Interviewer: The target is the protein adenylyltransferase MntA from Shewanella oneidensis: MQQLNENKIIKLLRDNIPKLQLIYLFGSYSQGTQHRNSDIDIAVLAADTLDNIARWELAQKLASALDSDVDLVDLRSASTVLCQQVVTQGKQLWGTQQDDELFAVKTISMYQHLQAERQAIIDDVMANTAAKAHRGESL

The starting antibody Fv, numbered sequentially along each chain, is: VH: QVQLVQSGAEVKKPGASVKVSCKASGYFFPNDFIHWVRQAPGQGLEWMGWILFEGGITNYAQKVQGRVTMTADTSTSTAYMDLRSLRSDDTAVYYCARVNFLFDIVVWGQGTTVTVSS VL: DIVMTQTPLSLSVTPGQPASISCKSSQSLLYGDILNFLYWYLQKPGQPPQLLIYEASNRASGVPDRFSGSGSGTDFTLKISRVEAEDVGIYYCMQIFKTPFTFGQGTKVEIK

Co-folded model of the target and the binder:
Amino acid sequence: MQQLNENKIIKLLRDNIPKLQLIYLFGSYSQGTQHRNSDIDIAVLAADTLDNIARWELAQKLASALDSDVDLVDLRSASTVLCQQVVTQGKQLWGTQQDDELFAVKTISMYQHLQAERQAIIDDVMANTAAKAHRGESL
Amino acid sequence: QVQLVQSGAEVKKPGASVKVSCKASGYFFPNDFIHWVRQAPGQGLEWMGWILFEGGITNYAQKVQGRVTMTADTSTSTAYMDLRSLRSDDTAVYYCARVNFLFDIVVWGQGTTVTVSS
Amino acid sequence: DIVMTQTPLSLSVTPGQPASISCKSSQSLLYGDILNFLYWYLQKPGQPPQLLIYEASNRASGVPDRFSGSGSGTDFTLKISRVEAEDVGIYYCMQIFKTPFTFGQGTKVEIK
Repeated sequence: MQQLNENKIIKLLRDNIPKLQLIYLFGSYSQGTQHRNSDIDIAVLAADTLDNIARWELAQKLASALDSDVDLVDLRSASTVLCQQVVTQGKQLWGTQQDDELFAVKTISMYQHLQAERQAIIDDVMANTAAKAHRGESL
Repeated sequence: QVQLVQSGAEVKKPGASVKVSCKASGYFFPNDFIHWVRQAPGQGLEWMGWILFEGGITNYAQKVQGRVTMTADTSTSTAYMDLRSLRSDDTAVYYCARVNFLFDIVVWGQGTTVTVSS
Repeated sequence: DIVMTQTPLSLSVTPGQPASISCKSSQSLLYGDILNFLYWYLQKPGQPPQLLIYEASNRASGVPDRFSGSGSGTDFTLKISRVEAEDVGIYYCMQIFKTPFTFGQGTKVEIK
């Protein structure tokens, strides 16, 4: 199961996700660092957020079809860090170039905003004691 | 459809604090932002800051830096804005807005009137 | 801070006639040569703001097609092809290119 059947992934996802816009492969399979026990990490973007149960059931269907563990991520509800990983390190399996470029630009822009704010928070904690940051939340 | 319900109107004296709540009907996603925007009587909109719902990362406008704390409670799907050391020019309607990561969906709360008078 | 300048600040329109509102930013809102971080809101009397246009030219869900946005970089325009009574309120442009996020001063639209 080291060689991936991308067409099967695309067909199953398109058949089961209404208004699908993008499919990405990410993680070890996108980087070529997979081993026998590696999960297949798949990310999708659709016009609507996927139901969590339906997403889990679809991941199980994919796992059966591919004879491998599958992690299926909904980019509309995923963390910004994960979205950034997908657009910078992932492989687009399906979707228009325009949809890919728009999603990537939005993701990178928002990630840059968050990194600037995270650095300011880290600097503030280092300048003050951790106790101040934690106690300040209880006011 | 997601709706945001804010806490009721507040009347405060200068120097006091106010804490406004913003509760979602439904679930906030980890990559949702909660923005706070205020509007003084007869004036335009003024952005106060945002909080990323999961993880609690914030950005505050310079004008309120040091006086504001924005928090989020994931278990109740509620965001809070605490404004301290109130002044008369803090009299405004305070709005929360849920903004998805892609900024193509924006839902506003009904607003909370805060009046600061001696 | 990015300054957003709207013109006109007030607009009185005969029902059924077009209206046009300009928004100029003090620096470019174009990111990655493809995405303008410019947004238009309408605040009807006694209501919170509502999103009309995102990314300069895309109508938000449920917004009538008589509303259109255009422009890029520093110069943006909101057009209403035929103003109706329900379009009365204050129109704001907003940038999200860089924090702090900022609004224009607002344009009040009234019916003659």

Where does it sit?

Designer: Mainly along the target helix bearing Val105, Lys106, Ser109 and Met110, reaching Leu114 and a neighbouring stretch around Ala78 and Thr80. All structures and binding changes here are predicted, not measured.

Interviewer: Tell me whether heavy p.Phe101Asn/p.Phe103Ile/p.Asp104Met with light p.Phe97Met affects predicted binding.

Designer: Heavy Phe101 rests against target Thr80, Cys83, Thr107 and Met110, and heavy Phe103 shares Met110. The other two only graze the target. Predicted binding weakens sharply, with no reliable pose. Losing aromatic cover over that patch is a plausible cause, though no mutation is isolated.

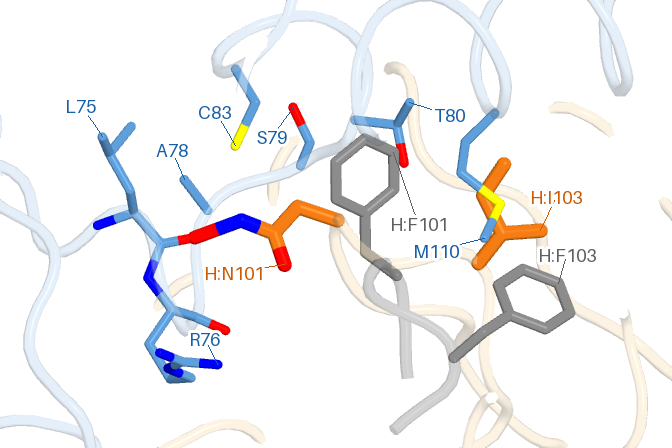
Heavy p.Phe101Asn/p.Phe103Ile, old side chains gray and new orange, with target residues including Thr80, Cys83 and Met110 in blue. Here and below, any dashes link polar atoms that lie close in one sampled model; the discussion ignores those that don't recur across predictions.

Interviewer: Would heavy p.Glu54Asp with light p.Tyr31Phe be predicted to bind weaker than the running best, or stronger?

Designer: Heavy Glu54 has no steady contact, while light Tyr31 lies against target Val105 and Ser109 and hydrogen-bonds to Gln112. Much weaker, the prediction says, and the pose is uncertain. I suspect the missing hydroxyl.

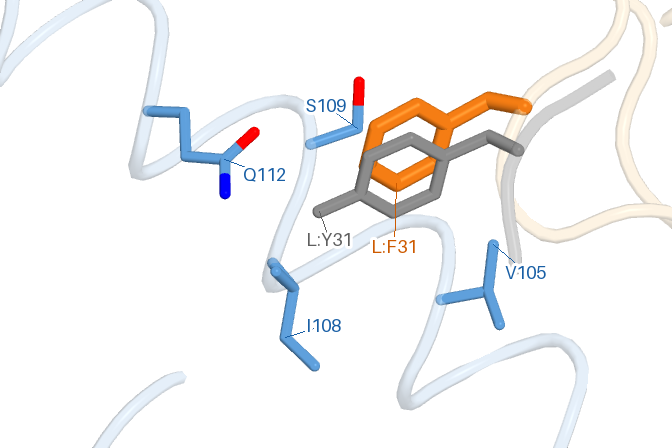
Light p.Tyr31Phe with target Val105, Ile108, Ser109 and Gln112.

Interviewer: What's the verdict on light p.Tyr31Phe alone, removing the hydroxyl that bonds to target Gln112?

Designer: Very unfavourable, with much weaker predicted binding and no dependable pose. The starting design may need that bond to hold its position.

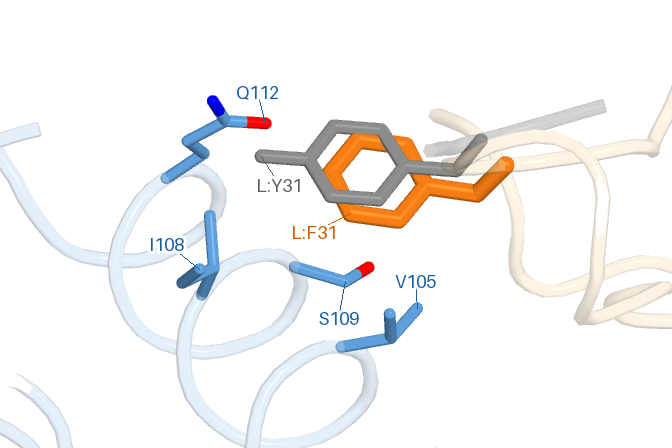
Light p.Tyr31Phe with target Val105, Ser109 and Gln112.

Interviewer: Does heavy p.Asn31Val/p.Ile57Met affect modelled binding?

Designer: Heavy Asn31 hydrogen-bonds to the backbone of target Ala78, and heavy Ile57 leans on target Glu117 and Arg118. Modelled binding falls steeply, leaving the pose unresolved. Valine's side chain cannot make that hydrogen bond, but either mutation could be responsible.

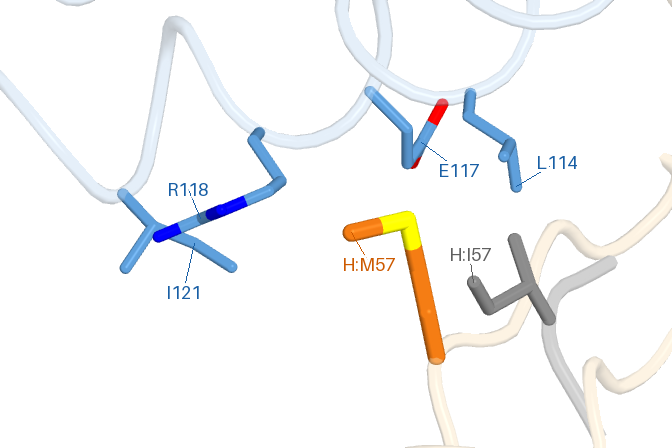
Heavy p.Ile57Met with target Leu114, Glu117 and Arg118.

Interviewer: Is predicted binding weaker or stronger with heavy p.Asn59Tyr/p.Leu102Phe/p.Phe103Val and light p.Phe101Leu?

Designer: Heavy Asn59 hydrogen-bonds to target Glu117, heavy Leu102 meets target Phe103 and Lys106, and heavy Phe103 meets target Met110. Light Phe101 brushes target His113. Much weaker is the expectation. No clear pose emerges, perhaps because resizing adjacent CDR-H3 residues spoils their fit against the helix.

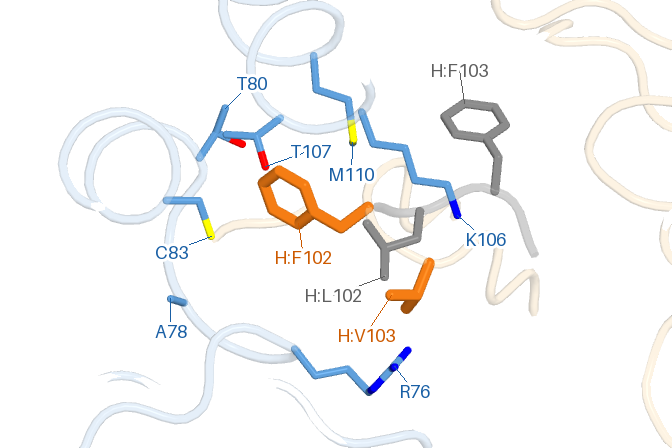
Heavy p.Leu102Phe/p.Phe103Val with target Lys106, Thr107 and Met110.

Interviewer: Light Ile34 contacts target Glu101 and Val105. What's the verdict on light p.Ile34Gly?

Designer: Probably unfavourable, with weaker predicted binding and an uncertain pose. Glycine removes a hydrophobic side chain and may loosen the loop.

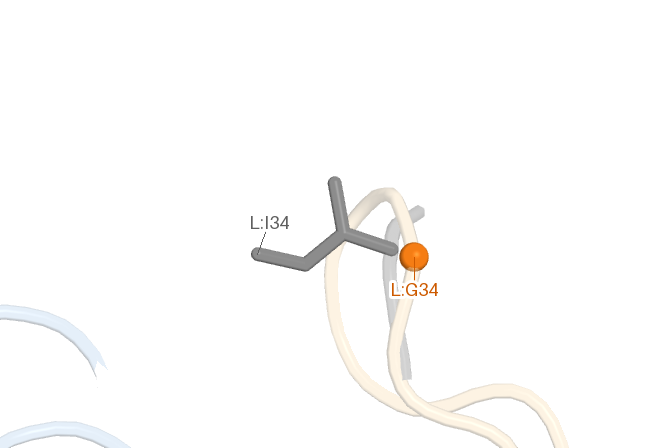
Light p.Ile34Gly, the old binder overlaid on the new pose, with no target residue near enough to draw.

Interviewer: Tell me whether light p.Phe37Leu/p.Ile96Glu affects predicted binding.

Designer: Light Phe37 sits against target Ser109, and light Ile96 skims target His113. Computed binding weakens, without a trustworthy pose. Partly burying a new charge could be costly, though the mutations aren't separated.

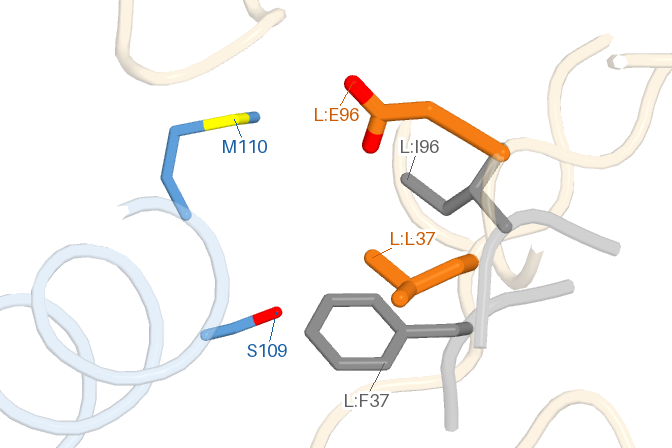
Light p.Phe37Leu/p.Ile96Glu with target Ser109 and Met110.

Interviewer: Heavy Asp104 just reaches target Arg76 and Lys106. Would heavy p.Asp104Glu be expected to bind weaker or stronger?

Designer: Probably weaker, by prediction, and the pose is unclear. The charge is unchanged, so the extra length may fit poorly. The start remains the running best.

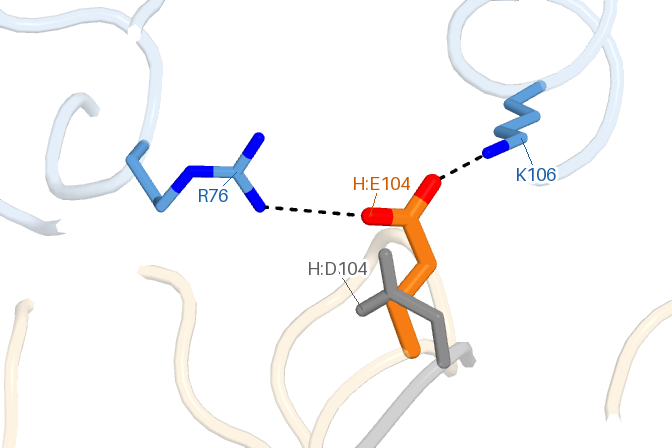
Heavy p.Asp104Glu with target Arg76 and Lys106.

Interviewer: What's the verdict on heavy p.Ile105Glu, where the isoleucine has no steady target contact?

Designer: Favourable: predicted binding improves, making this the running best. The glutamate lies near target Asp48, a like charge, so the contacts don't explain the gain.

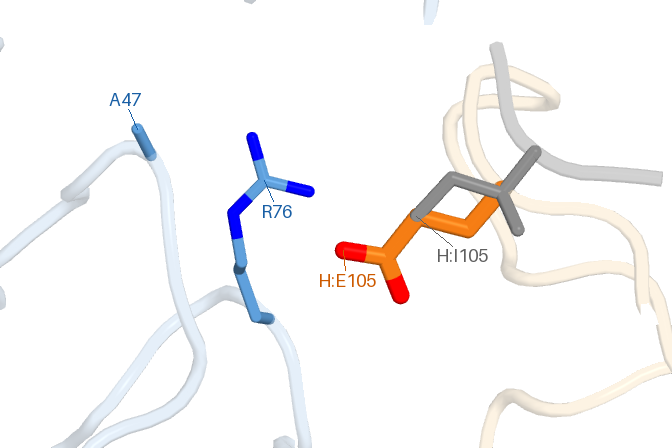
Heavy p.Ile105Glu with target Ala47 and Arg76.

Interviewer: Does heavy p.Phe29Ser/p.Ile57Lys/p.Thr58Lys with light p.Thr99Asn affect computed binding?

Designer: Heavy Phe29 covers target Thr49 and Ser77, heavy Ile57 meets target Arg118, and heavy Thr58 grazes target Glu117. Light Thr99 contacts target His113. Predicted binding weakens greatly, with no settled pose. Losing the ring and placing lysines near an arginine might both hurt.

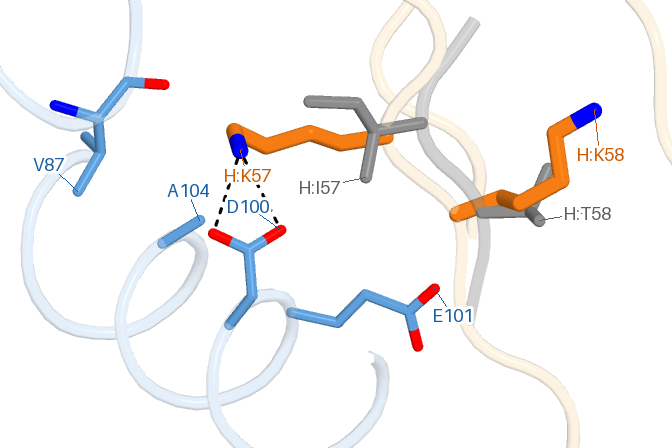
Heavy p.Ile57Lys/p.Thr58Lys, the old binder overlaid on the new pose, with target Val87, Asp100 and Glu101.

Interviewer: Would heavy p.Gly55Glu with light p.Gly32Leu/p.Ile96Ser/p.Lys98Gln be predicted to bind weaker or stronger?

Designer: Only light Ile96 has even a faint contact, now with target Met110. Stronger, by prediction, and all four carry forward. Heavy Glu55 forms a salt bridge with target Arg118, light Leu32 brushes target Val105, and the other two make no steady contact. The charge pairing may help, but the credit belongs to the set.

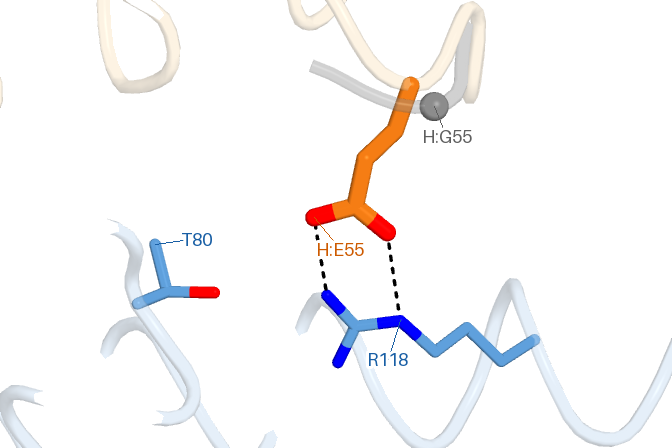
Heavy p.Gly55Glu with target Thr80 and Arg118.

Interviewer: Light Tyr31 still contacts target Val105, Ser109 and Gln112. What's the verdict on light p.Tyr31Phe now?

Designer: Neutral. Predicted binding is about unchanged, so the running best stays. The ring keeps its packing and loses the hydrogen bond. Presumably the accumulated mutations steady the interface enough to spare the hydroxyl.

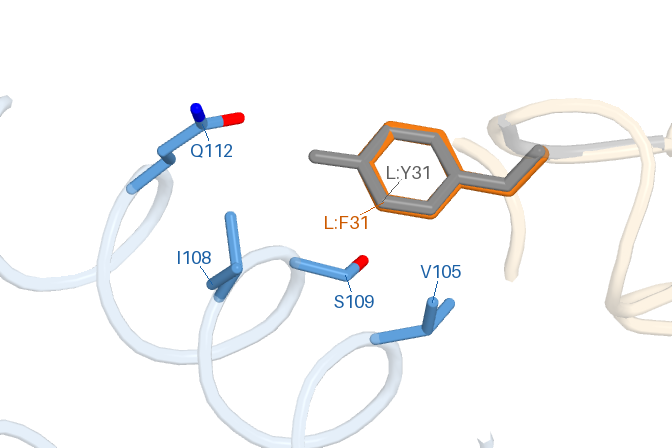
Light p.Tyr31Phe with target Val105, Ser109 and Gln112.

Interviewer: Tell me whether light p.Tyr31Phe/p.Phe37Leu affects predicted binding. It changes that tyrosine and the other ring on target Ser109.

Designer: It seems to: modelled binding improves, and both join the running best. Light Phe31 lies across target Val105, Ile108, Ser109 and Gln112, while light Leu37 only skims Ser109. Light Leu32 gains target Ile108, and light Ser96 makes a backbone hydrogen bond to target His113. Since phenylalanine alone is neutral, the smaller leucine may let the light chain settle closer in this setting.

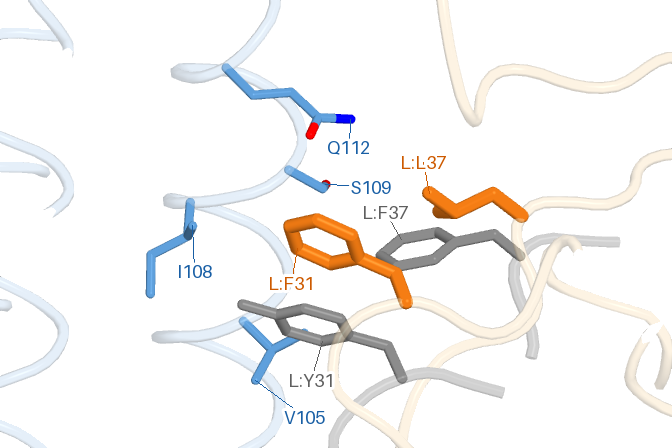
Light p.Tyr31Phe/p.Phe37Leu with target Val105, Ile108, Ser109 and Gln112.

Interviewer: Would light p.Leu32Gly, removing the side chain on target Val105 and Ile108, be expected to bind weaker or stronger?

Designer: Probably neither; the predictions are roughly equal, and leucine stays. Glycine grazes target Val105 and Met126, and heavy Glu55 loses its salt bridge. New heavy-chain contacts with target Ser79 and Thr80 may compensate.

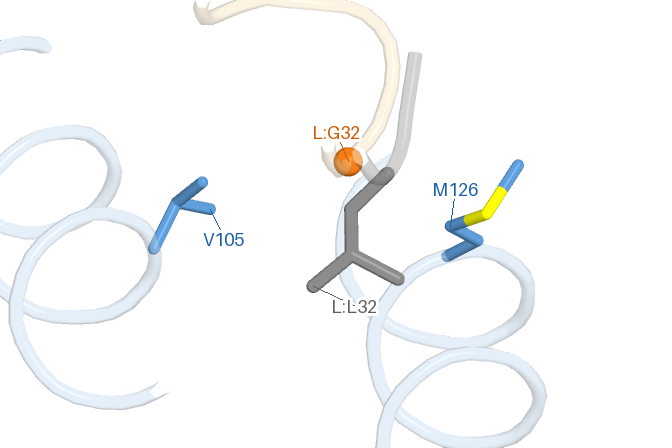
Light p.Leu32Gly, the old binder overlaid on the new pose, with target Val105 and Met126.

Interviewer: What's the verdict on heavy p.Leu102Glu with light p.Phe31His?

Designer: Heavy Leu102 rests on target Phe103 and Lys106, and light Phe31 spans target Val105 to Gln112. Very unfavourable, with far weaker predicted binding and no reliable pose. Both mutations add polarity where nonpolar packing probably matters.

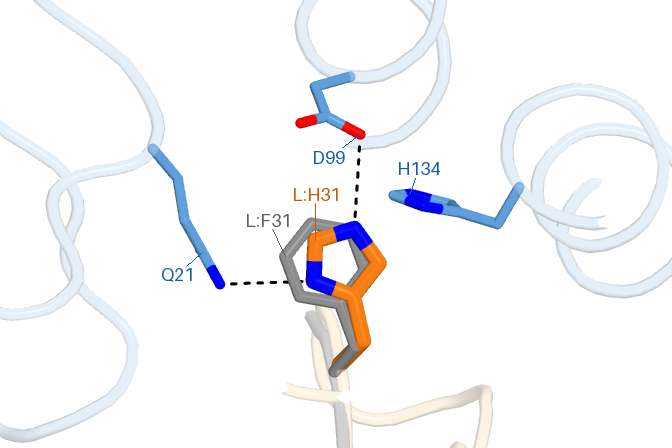
Light p.Phe31His, the old binder overlaid on the new pose, with target Gln21, Asp99 and His134.

Interviewer: Does heavy p.Pro30Ala with light p.Ser96Glu affect modelled binding?

Designer: Heavy Pro30 brushes target Ser77, and light Ser96 has its backbone bond to target His113. Predicted binding weakens, so neither is kept. That bond survives, but heavy Glu55 loses target Arg118, heavy Phe101 loses target Cys83, and light Leu32 loses target Ile108. Glutamate may shift the interface, though neither step placing it here isolates it.

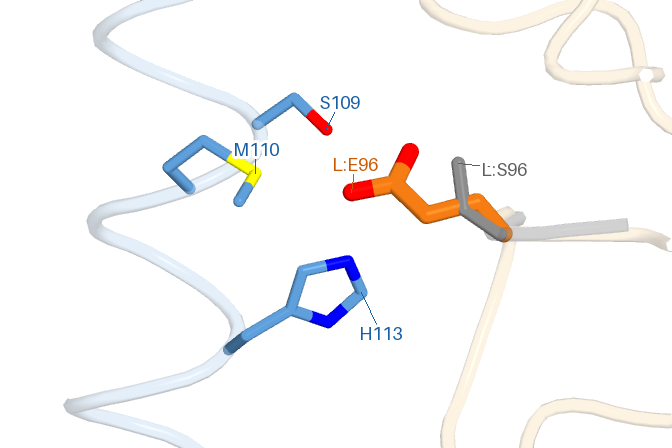
Light p.Ser96Glu with target Ser109, Met110 and His113.

Interviewer: Which design is best overall?

Designer: The one with heavy p.Gly55Glu/p.Ile105Glu and light p.Tyr31Phe/p.Gly32Leu/p.Phe37Leu/p.Ile96Ser/p.Lys98Gln. It is predicted to bind far better than the start, with moderate confidence in the interface. Its sequence is: VH: QVQLVQSGAEVKKPGASVKVSCKASGYFFPNDFIHWVRQAPGQGLEWMGWILFEEGITNYAQKVQGRVTMTADTSTSTAYMDLRSLRSDDTAVYYCARVNFLFDEVVWGQGTTVTVSS VL: DIVMTQTPLSLSVTPGQPASISCKSSQSLLFLDILNLLYWYLQKPGQPPQLLIYEASNRASGVPDRFSGSGSGTDFTLKISRVEAEDVGIYYCMQSFQTPFTFGQGTKVEIK

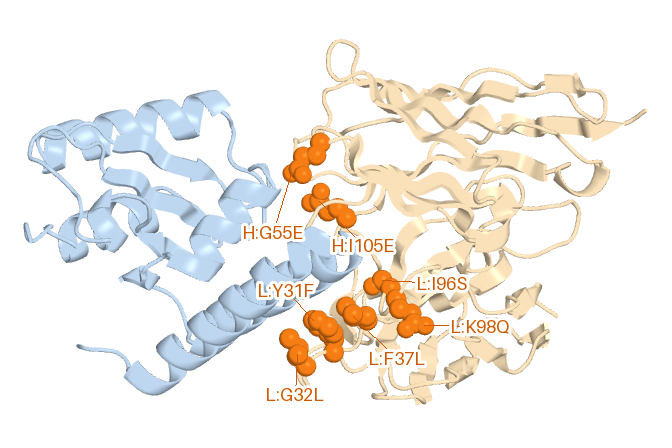
The final complex, target pale blue and binder pale orange, with side chains that differ from the start as orange spheres.

Interviewer: What does this target want from a binder?

Designer: The predictions favour aromatic and aliphatic side chains along its helix. Heavy Phe101 and Leu102 cover the patch around target Cys83, Phe103 and Met110. Heavy Phe33, Trp50 and Leu52 surround target Leu114, while light Phe31, Ile34 and Leu35 gather on target Val105. Light Phe31 fares best beside the smaller light Leu37, with the other kept mutations present.

Around that core, the favoured design has matching polar partners. Heavy Asn31 bonds to the backbone of target Ala78, and heavy Glu55, heavy Asp104 and light Glu55 pair with target Arg118, Arg76 and Lys106 respectively, although the Arg118 bridge looks replaceable.

The predictions discourage polar replacements at heavy 101 and 102, lysines at heavy 57 and 58, and glutamate at light 96, all judged from combined mutations. They probably also disfavour glycine at light 34 and a longer acid at heavy 104. They favour keeping the hydroxyl of light Tyr31 until the surrounding interface can do without it.